The target is a DUF4136 domain-containing protein from Rhodospirillales.

Target sequence: MIKRFLSLGAAALATLVSGCGDGPSTVPGTYRSPATWSSFIYATSSGPLLLDLRGDPFGGGAATLARAVSTAVAGAVPGRPFQVTLDPASAAQAKYRIVMILGAAAGADERAACAGGAKGGSAPVGQGRLEVVASFCEGDAPLSSSRGWVARLDGPDDRRFGLLIGQLARDLIGQPP

Starting binder sequence: DWERRKREVLEYLRRKMEEELKKNGPNSDKYIIFLSFYEDFERVETEEDFEELLRALARFLSD

Here is the predicted structure of the unmutated complex.
């Protein structure tokens, strides 16, 4: 795998990430709990999964962003539809949640996002690169993680934003091991 | 030893799945949850992963 990226050109040799250009591109974390799939099934069997969304990468208001992210997450698992809520009181099992850190700071730790320390970016990214760190959490404990990026977005309804978020959610949830 | 405990947990889960299937059918939420645990326990190959998965099952059963 590494040799294929290295053989494609000098730009590929400058990074070990899997994407070029504007993305989207994700890298799943190496940590994955053996209980990740069963926890997802349990958390979503009687109601929506909680989404903890942090950051304001577009500056266009929380409701628009929340809708775009929720739509992409809810569609992320082929053959297993589920609902998403940002309201802990509406979650079927509120200790289970996906945390999405939009505009992740340098050094943001996707495994530590569950403990509540990671913050999203407070300024719009404009035509720049949006970094996202994501975790699937049980309380303060990470079950799985992923991170990714995409650049030159036209707003939360840009198709490539939805693709990034959907892929992050698929990385987190997966399929039965 | 944990491998014997794994066999005991799998037997417990098989029994719970059979009970749930008989009472409520294959679309029961509890049946689906028990099946997902059974499949995850089947694939566990280390004591560390077994113990982590067992803690997750225990949390489910306490709800």
């Amino acid at each position: 795998m590494i040799k294929r990226f290295l053989s494609l050109g000098a730009a590929a040799l400058a990074t070990l990430v899997s994407g070029c250009g504007d993305g989207p591109s994700t890298v799943p974390g190496t940590y994955r709990s053996p209980a990740t799939w069963s926890s997802f099934i349990y958390a979503t069997s009687s109601g929506p999964l909680l989404l903890d969304l942090r950051g304001d990468p577009f500056g266009g208001g929380a409701a628009t962003l929340a809708r775009a992210v929720s739509t992409a997450v809810a569609g992320a698992v082929p053959g297993r539809p589920f609902q998403v809520t940002l309201d802990p009181a509406s979650a079927a099992q509120a200790k289970y949640r996906i945390v999405m850190i939009l505009g992740a700071a340098a050094g943001a730790d996707e495994r530590a996002a569950c403990a509540g320390g990671a913050k999203g970016g407070s300024a719009p990214v404009g035509q720049g690169r949006l970094e996202v760190v994501a975790s699937f959490c049980e309380g303060d404990a990470p079950l799985s993680s992923s991170r990714g990026w995409v650049a030159r977005l036209d707003g939360p309804d840009d198709r490539r934003f939805g693709l990034l978020i959907g892929q992050l959610a698929r990385d987190l949830i997966g399929q039965p091991p | 030893d944990w491998e014997r405990r794994k066999r005991e947990v799998l037997e417990y889960l098989r029994r719970k799945m059979e009970e749930e299937l008989k009472k409520n059918g294959p679309n029961s939420d509890k049946y689906i949850i028990f099946l997902s645990f059974y499949e995850d326990f089947e694939r566990v190959e280390t004591e560390e992963d077994f113990e982590e998965l067992l803690r997750a099952l225990a949390r489910f059963l306490s709800d």

All structures and changes in binding described here are computed predictions, and none has been checked by measurement.

## Mutant 1: S36V

In the starting binder, the first template, Ser36 of helix 2 hydrogen-bonds to the target's Ser38 and rests against it and Ile41. The predicted outcome of S36V is a large loss of binding. No reliable pose emerges, perhaps because branched valine crowds this close approach.

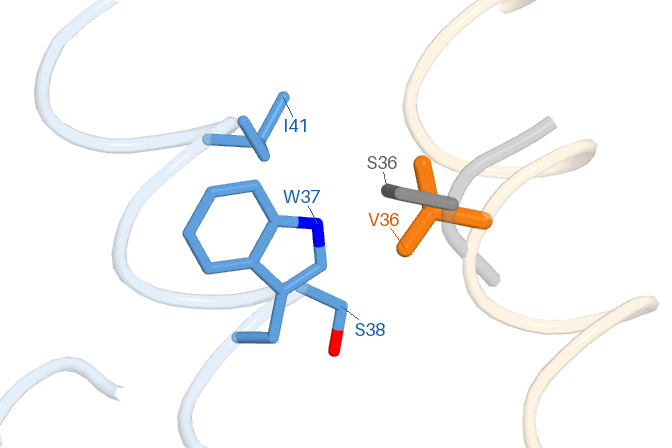
S36V beside target Trp37, Ser38 and Ile41, with the old side chain gray, the new one orange and target residues blue. The close-ups each come from a single predicted structure, whose polar contacts are dashed; some don't hold up in repeat predictions, and the text doesn't count them.

## Mutant 2: L53V

L53V shortens a helix 3 side chain touching target Ala35. The change is predicted to help binding, and the mutant becomes the template. Valine contacts both Pro34 and Ala35, suggesting a closer fit against this target loop, although binder Ser36 and Phe37 lose their hydrogen bonds to target Ser38.

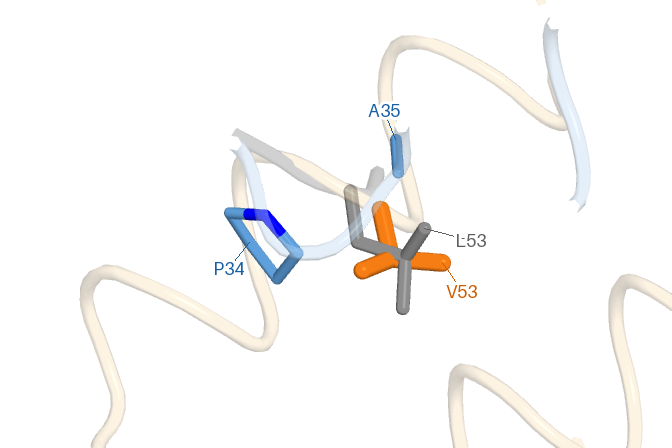
L53V with target Pro34 and Ala35.

## Mutant 3: D40E and D63S

Binder Asp40 hydrogen-bonds to target Ser38, including its backbone, and Asp63 to target Tyr42 and Gln93. All told, the D40E/D63S mutant is expected to bind far more weakly. It has no dependable pose; either substitution could disrupt hydrogen bonds that rely on aspartate's reach.

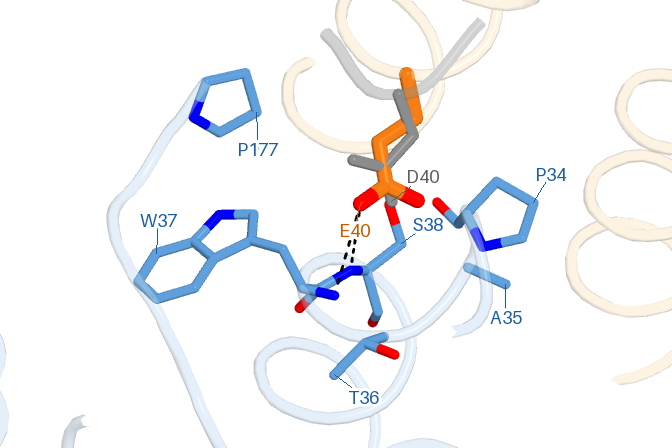
D40E with target Pro34, Ala35, Thr36, Trp37, Ser38 and Pro177.

## Mutant 4: F60M and D63V

F60M and D63V replace two residues lying against target Tyr42. The computed verdict is detrimental. Met60 keeps its contact, whereas Val63 only grazes the ring and cannot reproduce aspartate's hydrogen bonds, making it the likelier, though unproven, cause.

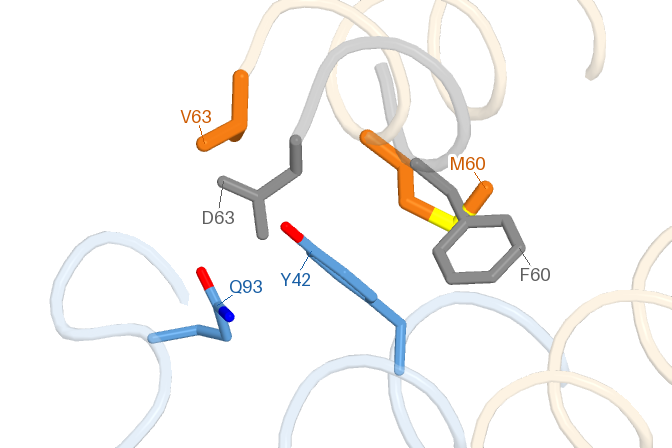
F60M and D63V with target Tyr42 and Gln93.

## Mutant 5: D49Y and R59T

Binder Asp49 touches target Pro34, while Arg59 forms a salt bridge with target Glu138 near the like-charged Lys95. Carrying D49Y and R59T, the binder underperforms the template in predicted binding. Tyr49 retains the proline contact and Thr59 meets Lys95, but the salt bridge disappears, as does binder Glu52's hydrogen bond to target Ser33. Either loss may contribute.

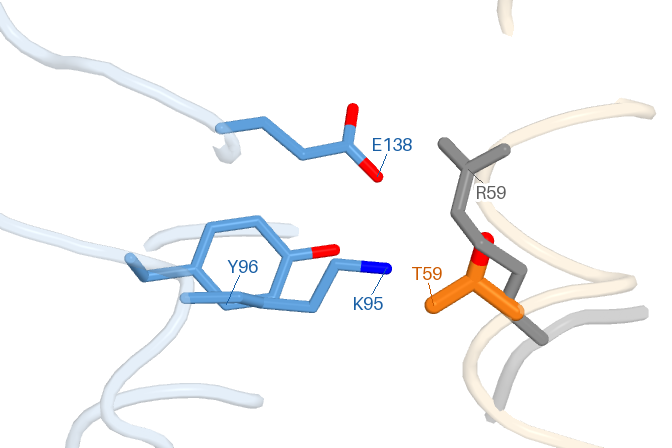
R59T with target Lys95, Tyr96 and Glu138.

## Mutant 6: F37L and E52F

Binder Phe37 contacts target Ser38, and Glu52 hydrogen-bonds to target Tyr31 and Ser33 while touching Pro34. The modelled outcome of F37L with E52F is a large loss of binding. No trustworthy pose results. Phenylalanine cannot accept the two hydroxyls' hydrogen bonds, though F37L may also matter.

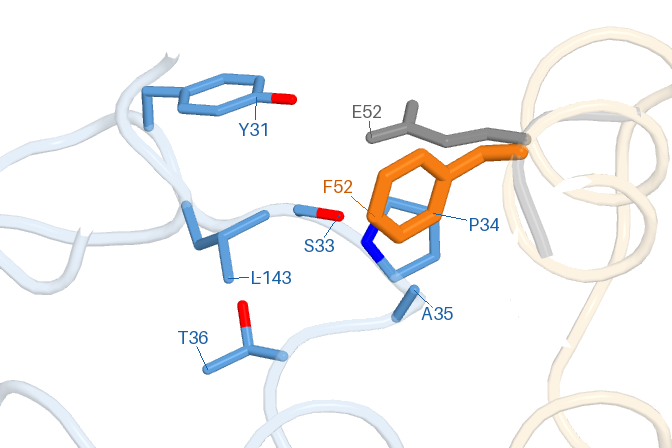
E52F, overlaid on the earlier design's pose, with target Tyr31, Ser33, Pro34, Ala35, Thr36 and Leu143.

## Mutant 7: E52A and V53S

E52A removes the same carboxylate, and V53S replaces the valine against target Pro34 and Ala35. The change is predicted to hurt binding severely. The pose is again uncertain, plausibly because polar and nonpolar contacts with one target loop are weakened together.

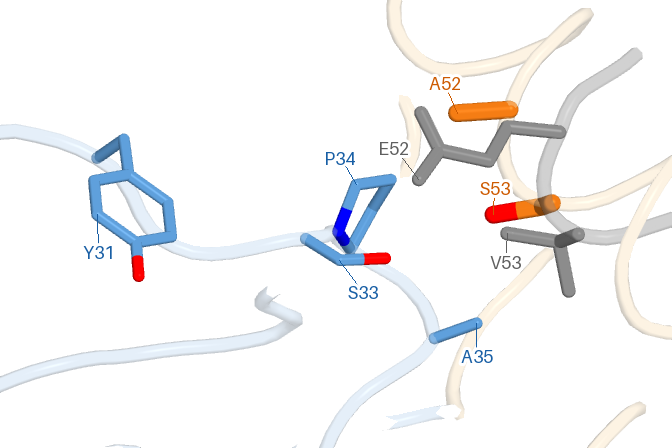
E52A and V53S with target Tyr31, Ser33, Pro34 and Ala35.

## Mutant 8: E39R and F60W

Binder Glu39 lies against target Pro177, and Phe60 against target Tyr42. Overall, the E39R/F60W mutant is expected to bind much more weakly. Without a credible pose, the charge reversal and the larger ring both remain possible causes.

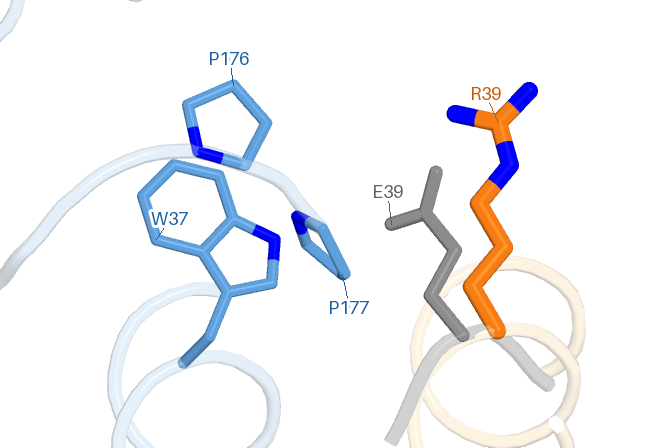
E39R with target Trp37, Pro176 and Pro177.

## Mutant 9: S36A

The template's Ser36 touches target Ser38 and Ile41 but no longer forms hydrogen bonds to the target. S36A is computed to be beneficial and is carried forward. Alanine preserves both contacts, apparently shedding an unneeded hydroxyl without adding valine's bulk.

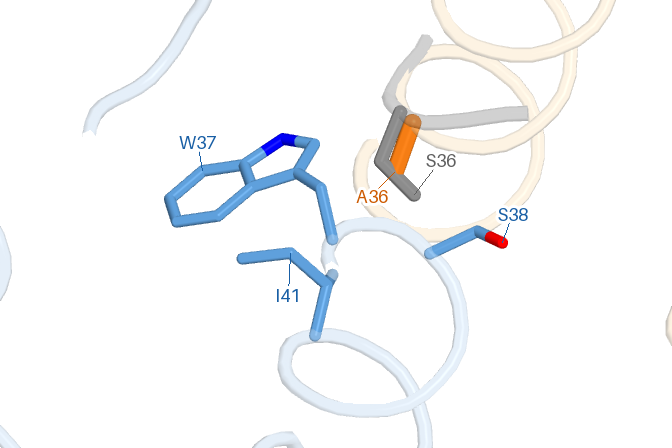
S36A with target Trp37, Ser38 and Ile41.

## Mutant 10: F60H

F60H alters the ring resting on target Tyr42. This binder falls short of the template in predicted binding. Histidine keeps that contact and hydrogen-bonds to target Tyr96, but binder Asp63 stops packing against Tyr42. The site seems to prefer a nonpolar partner, even over an added hydrogen bond.

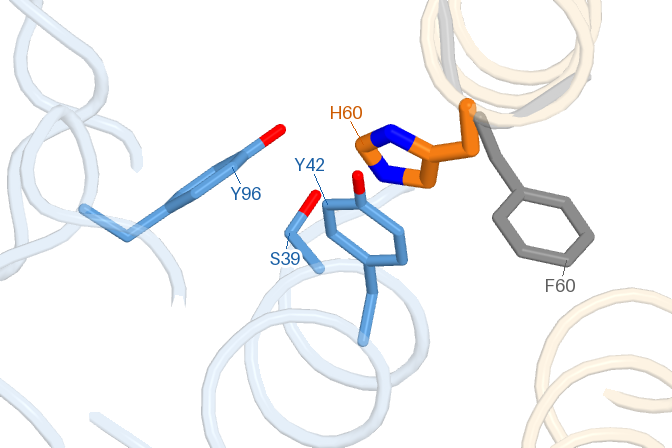
F60H with target Ser39, Tyr42 and Tyr96.

## Mutant 11: L21A

Binder Leu21, in helix 1, has no persistent contact with the target. The predicted outcome of L21A is no real change in binding, and the template is retained. Alanine is likewise away from the interface, which probably explains the indifference.

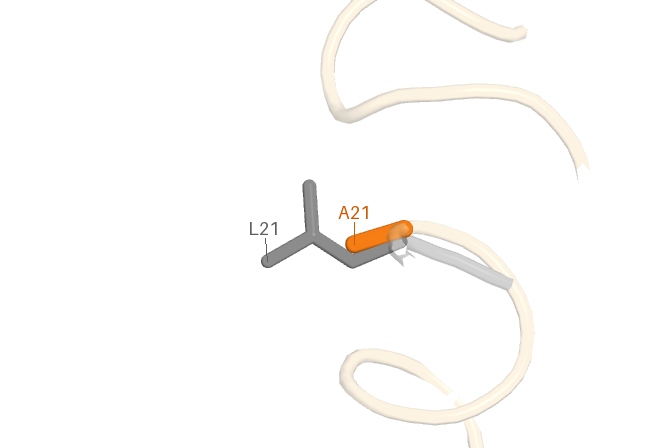
L21A, with no target residue near enough to draw.

## Mutant 12: E39Q and F60M

E39Q and F60M replace the residues touching target Pro177 and Tyr42, respectively. The change is predicted to help binding, and both enter the template. Both contacts persist, Gln39 adds a hydrogen bond to target Trp37, and binder Asp63 gains a salt bridge with target Lys95. Neither substitution is isolated, but methionine's acceptability here casts further suspicion on D63V in mutant 4.

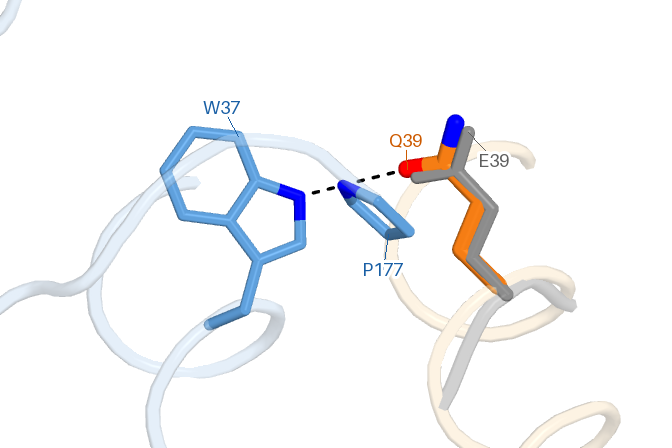
E39Q with target Trp37 and Pro177.

## Mutant 13: A36L and E52D

Binder Ala36 sits against target Ser38 and Ile41, and Glu52 bonds to target Tyr31 and Ser33. Taken together, A36L and E52D are expected to weaken binding greatly. Leu36 keeps its contacts, but the shorter Asp52 reaches only Tyr31. Binder Arg59 gains hydrogen bonds to target Lys95 and Glu138, while helix 2 loses contacts with target Ser45 and its bond to Trp37. Added bulk and lost reach may together shift the binder.

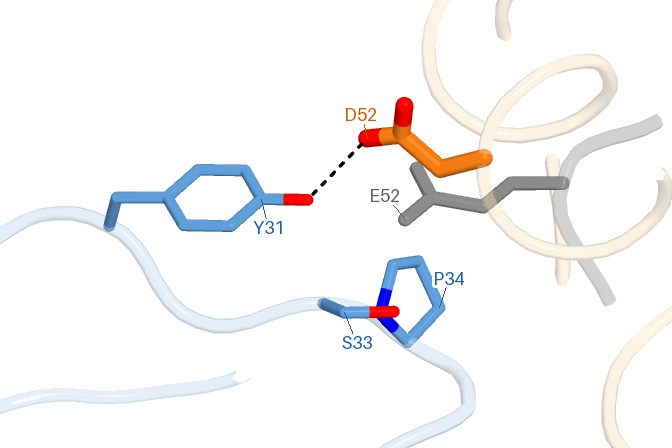
E52D with target Tyr31, Ser33 and Pro34.

## Mutant 14: I33V and R59I

Binder Ile33 touches target Tyr42 and Ser45, and Arg59 pairs with target Glu138. The computed verdict on I33V with R59I is beneficial, making this the template. Val33 contacts Ile41 and Tyr42, and Ile59 meets Lys95. Binder Asp63 exchanges its salt bridge to Lys95 for a hydrogen bond to target Gln93. Binder Arg55 takes over the bridge to Glu138, which may explain why Arg59 is dispensable here.

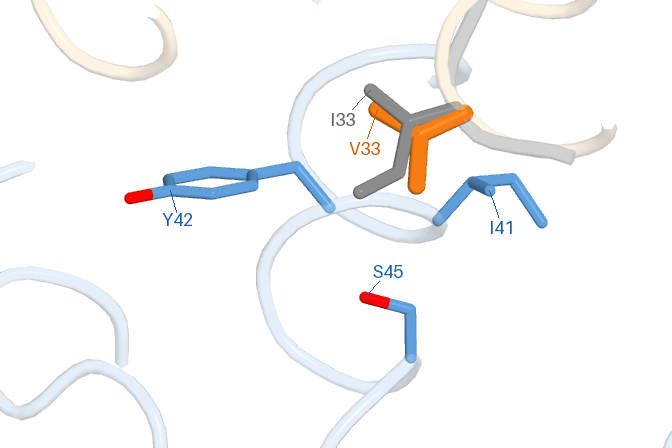
I33V with target Ile41, Tyr42 and Ser45.

## Mutant 15: Q39M and D40I

Binder Gln39 touches target Pro177, while Asp40 hydrogen-bonds to target Ser38. With Q39M and D40I, the binder trails the template in predicted binding. Both new side chains contact target Trp37 and Pro177, and binder Ile59 reaches target Tyr96, but this nonpolar packing apparently cannot replace the bonds to Ser38.

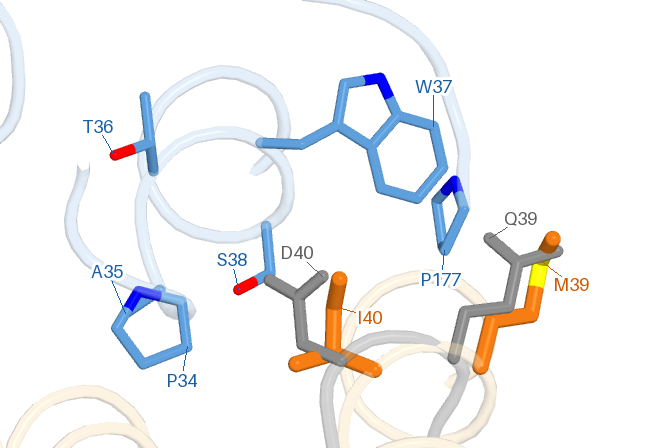
Q39M and D40I with target Pro34, Ala35, Thr36, Trp37, Ser38 and Pro177.

## Mutant 16: D29E and R43A

Binder Asp29 contacts target Ser45, and Arg43 target Pro177. The predicted outcome of D29E with R43A is a gain in binding, and both are adopted. Each contact survives, and the longer Glu29 reaches target Arg80. That new salt bridge may contribute, although R43A's share is unknown.

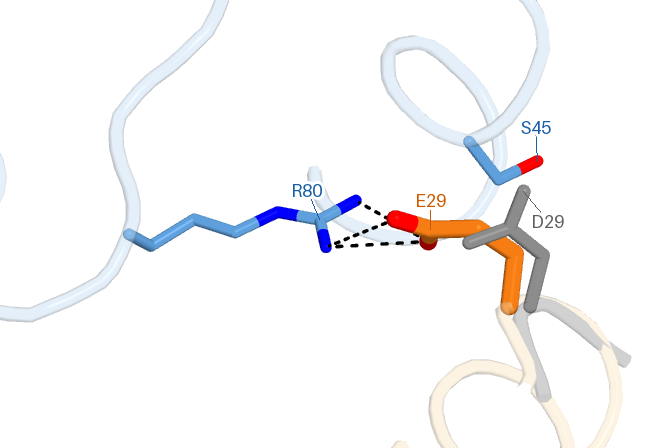
D29E with target Ser45 and Arg80.

## Mutant 17: Q39G and D63E

Binder Gln39 hydrogen-bonds to target Trp37 and touches Pro177; Asp63 bonds to target Tyr42 and Gln93. The Q39G/D63E change is predicted to be neutral and is not kept. Gly39 merely brushes Pro177, and Glu63 rests on Tyr42 without those hydrogen bonds. The contacts do not explain why these losses cost so little.

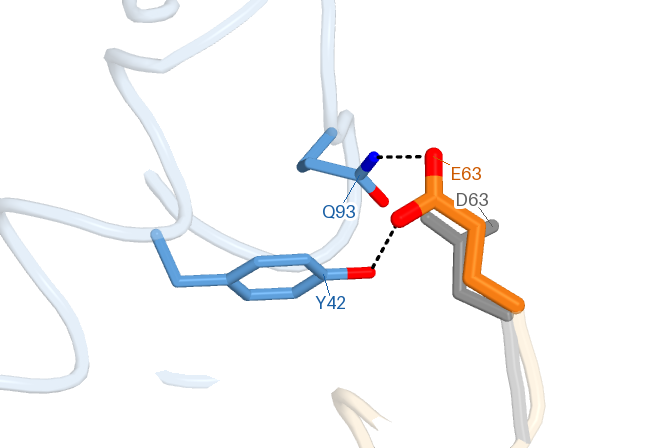
D63E with target Tyr42 and Gln93.

## Mutant 18: Q39F and R55K

Q39F replaces the glutamine bonded to target Trp37, and R55K the arginine paired with target Glu138. On balance, the mutant is expected to bind no differently, so the template stands. Phe39 touches only Pro177 and Lys55 preserves the salt bridge, suggesting that the Trp37 bond is optional and either cation serves.

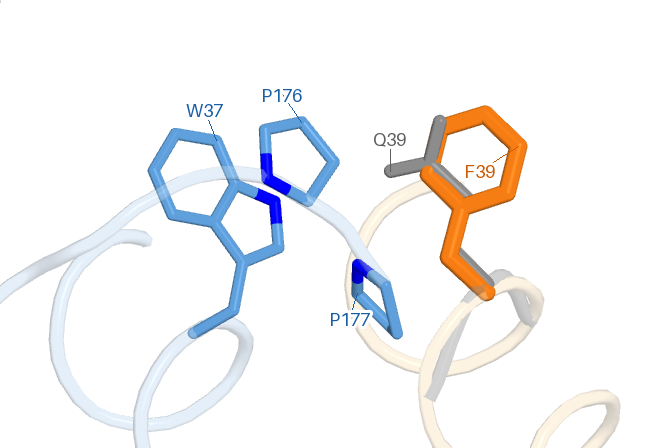
Q39F with target Trp37, Pro176 and Pro177.

## Mutant 19: V33R

Binder Val33 lies against target Ile41 and Tyr42. V33R is computed to be inconsequential and is not adopted. Arginine keeps the Tyr42 contact and hydrogen-bonds to target Ser45 and Ser46, while binder Glu29 touches Ser46 but loses its bridge to target Arg80. Gains and losses plausibly cancel.

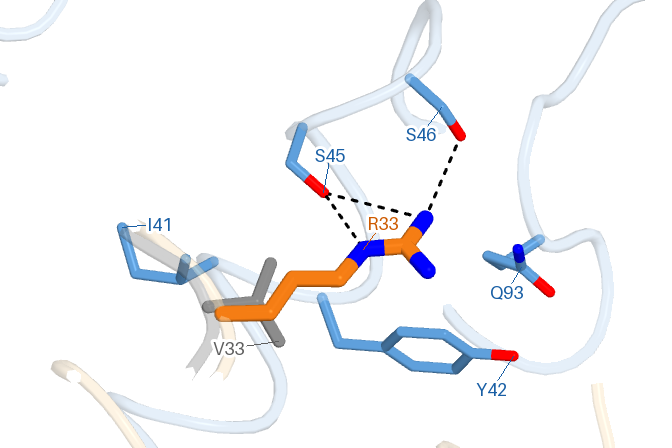
V33R with target Ile41, Tyr42, Ser45, Ser46 and Gln93.

## What the target favors

The best design is mutant 16, which carries D29E, I33V, S36A, E39Q, R43A, L53V, R59I and F60M. It has a confidently modelled interface and is predicted to bind far better than the starting binder.

Final binder sequence: DWERRKREVLEYLRRKMEEELKKNGPNSEKYIVFLAFYQDFEAVETEEDFEEVLRALAIMLSD

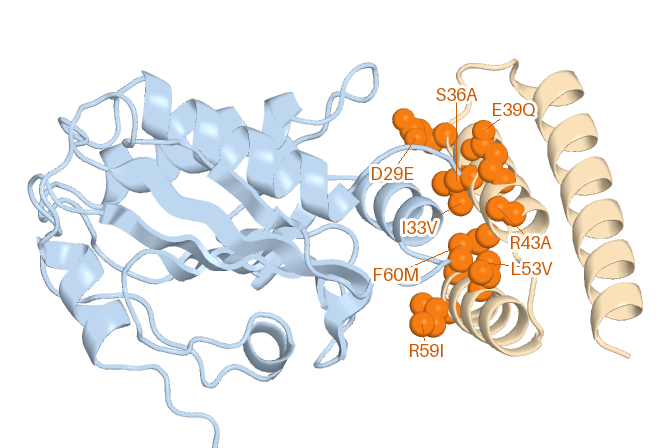
The final complex, with the target pale blue, the binder pale orange and side chains differing from the start as orange spheres.

The predictions favor compact nonpolar side chains where the binder approaches closely: alanine at 36 against target Ser38 and Ile41, and valine at 53 against target Pro34 and Ala35. Position 60 suits methionine or phenylalanine against target Tyr42. They also favor keeping binder Asp40 for target Ser38 and Glu52 for target Tyr31 and Ser33; every mutant replacing either fares worse, although always alongside a second substitution.

At the edges, the favored arrangement places glutamate at 29 near target Arg80, arginine or lysine at 55 near target Glu138, and an acidic residue at 63 beside target Tyr42. Positions 33 and 39 tolerate varied chemistry. The predictions discourage bulk at 36, histidine at 60, and exchanging the carboxylates at 40 and 52 for nonpolar groups or ones of different length.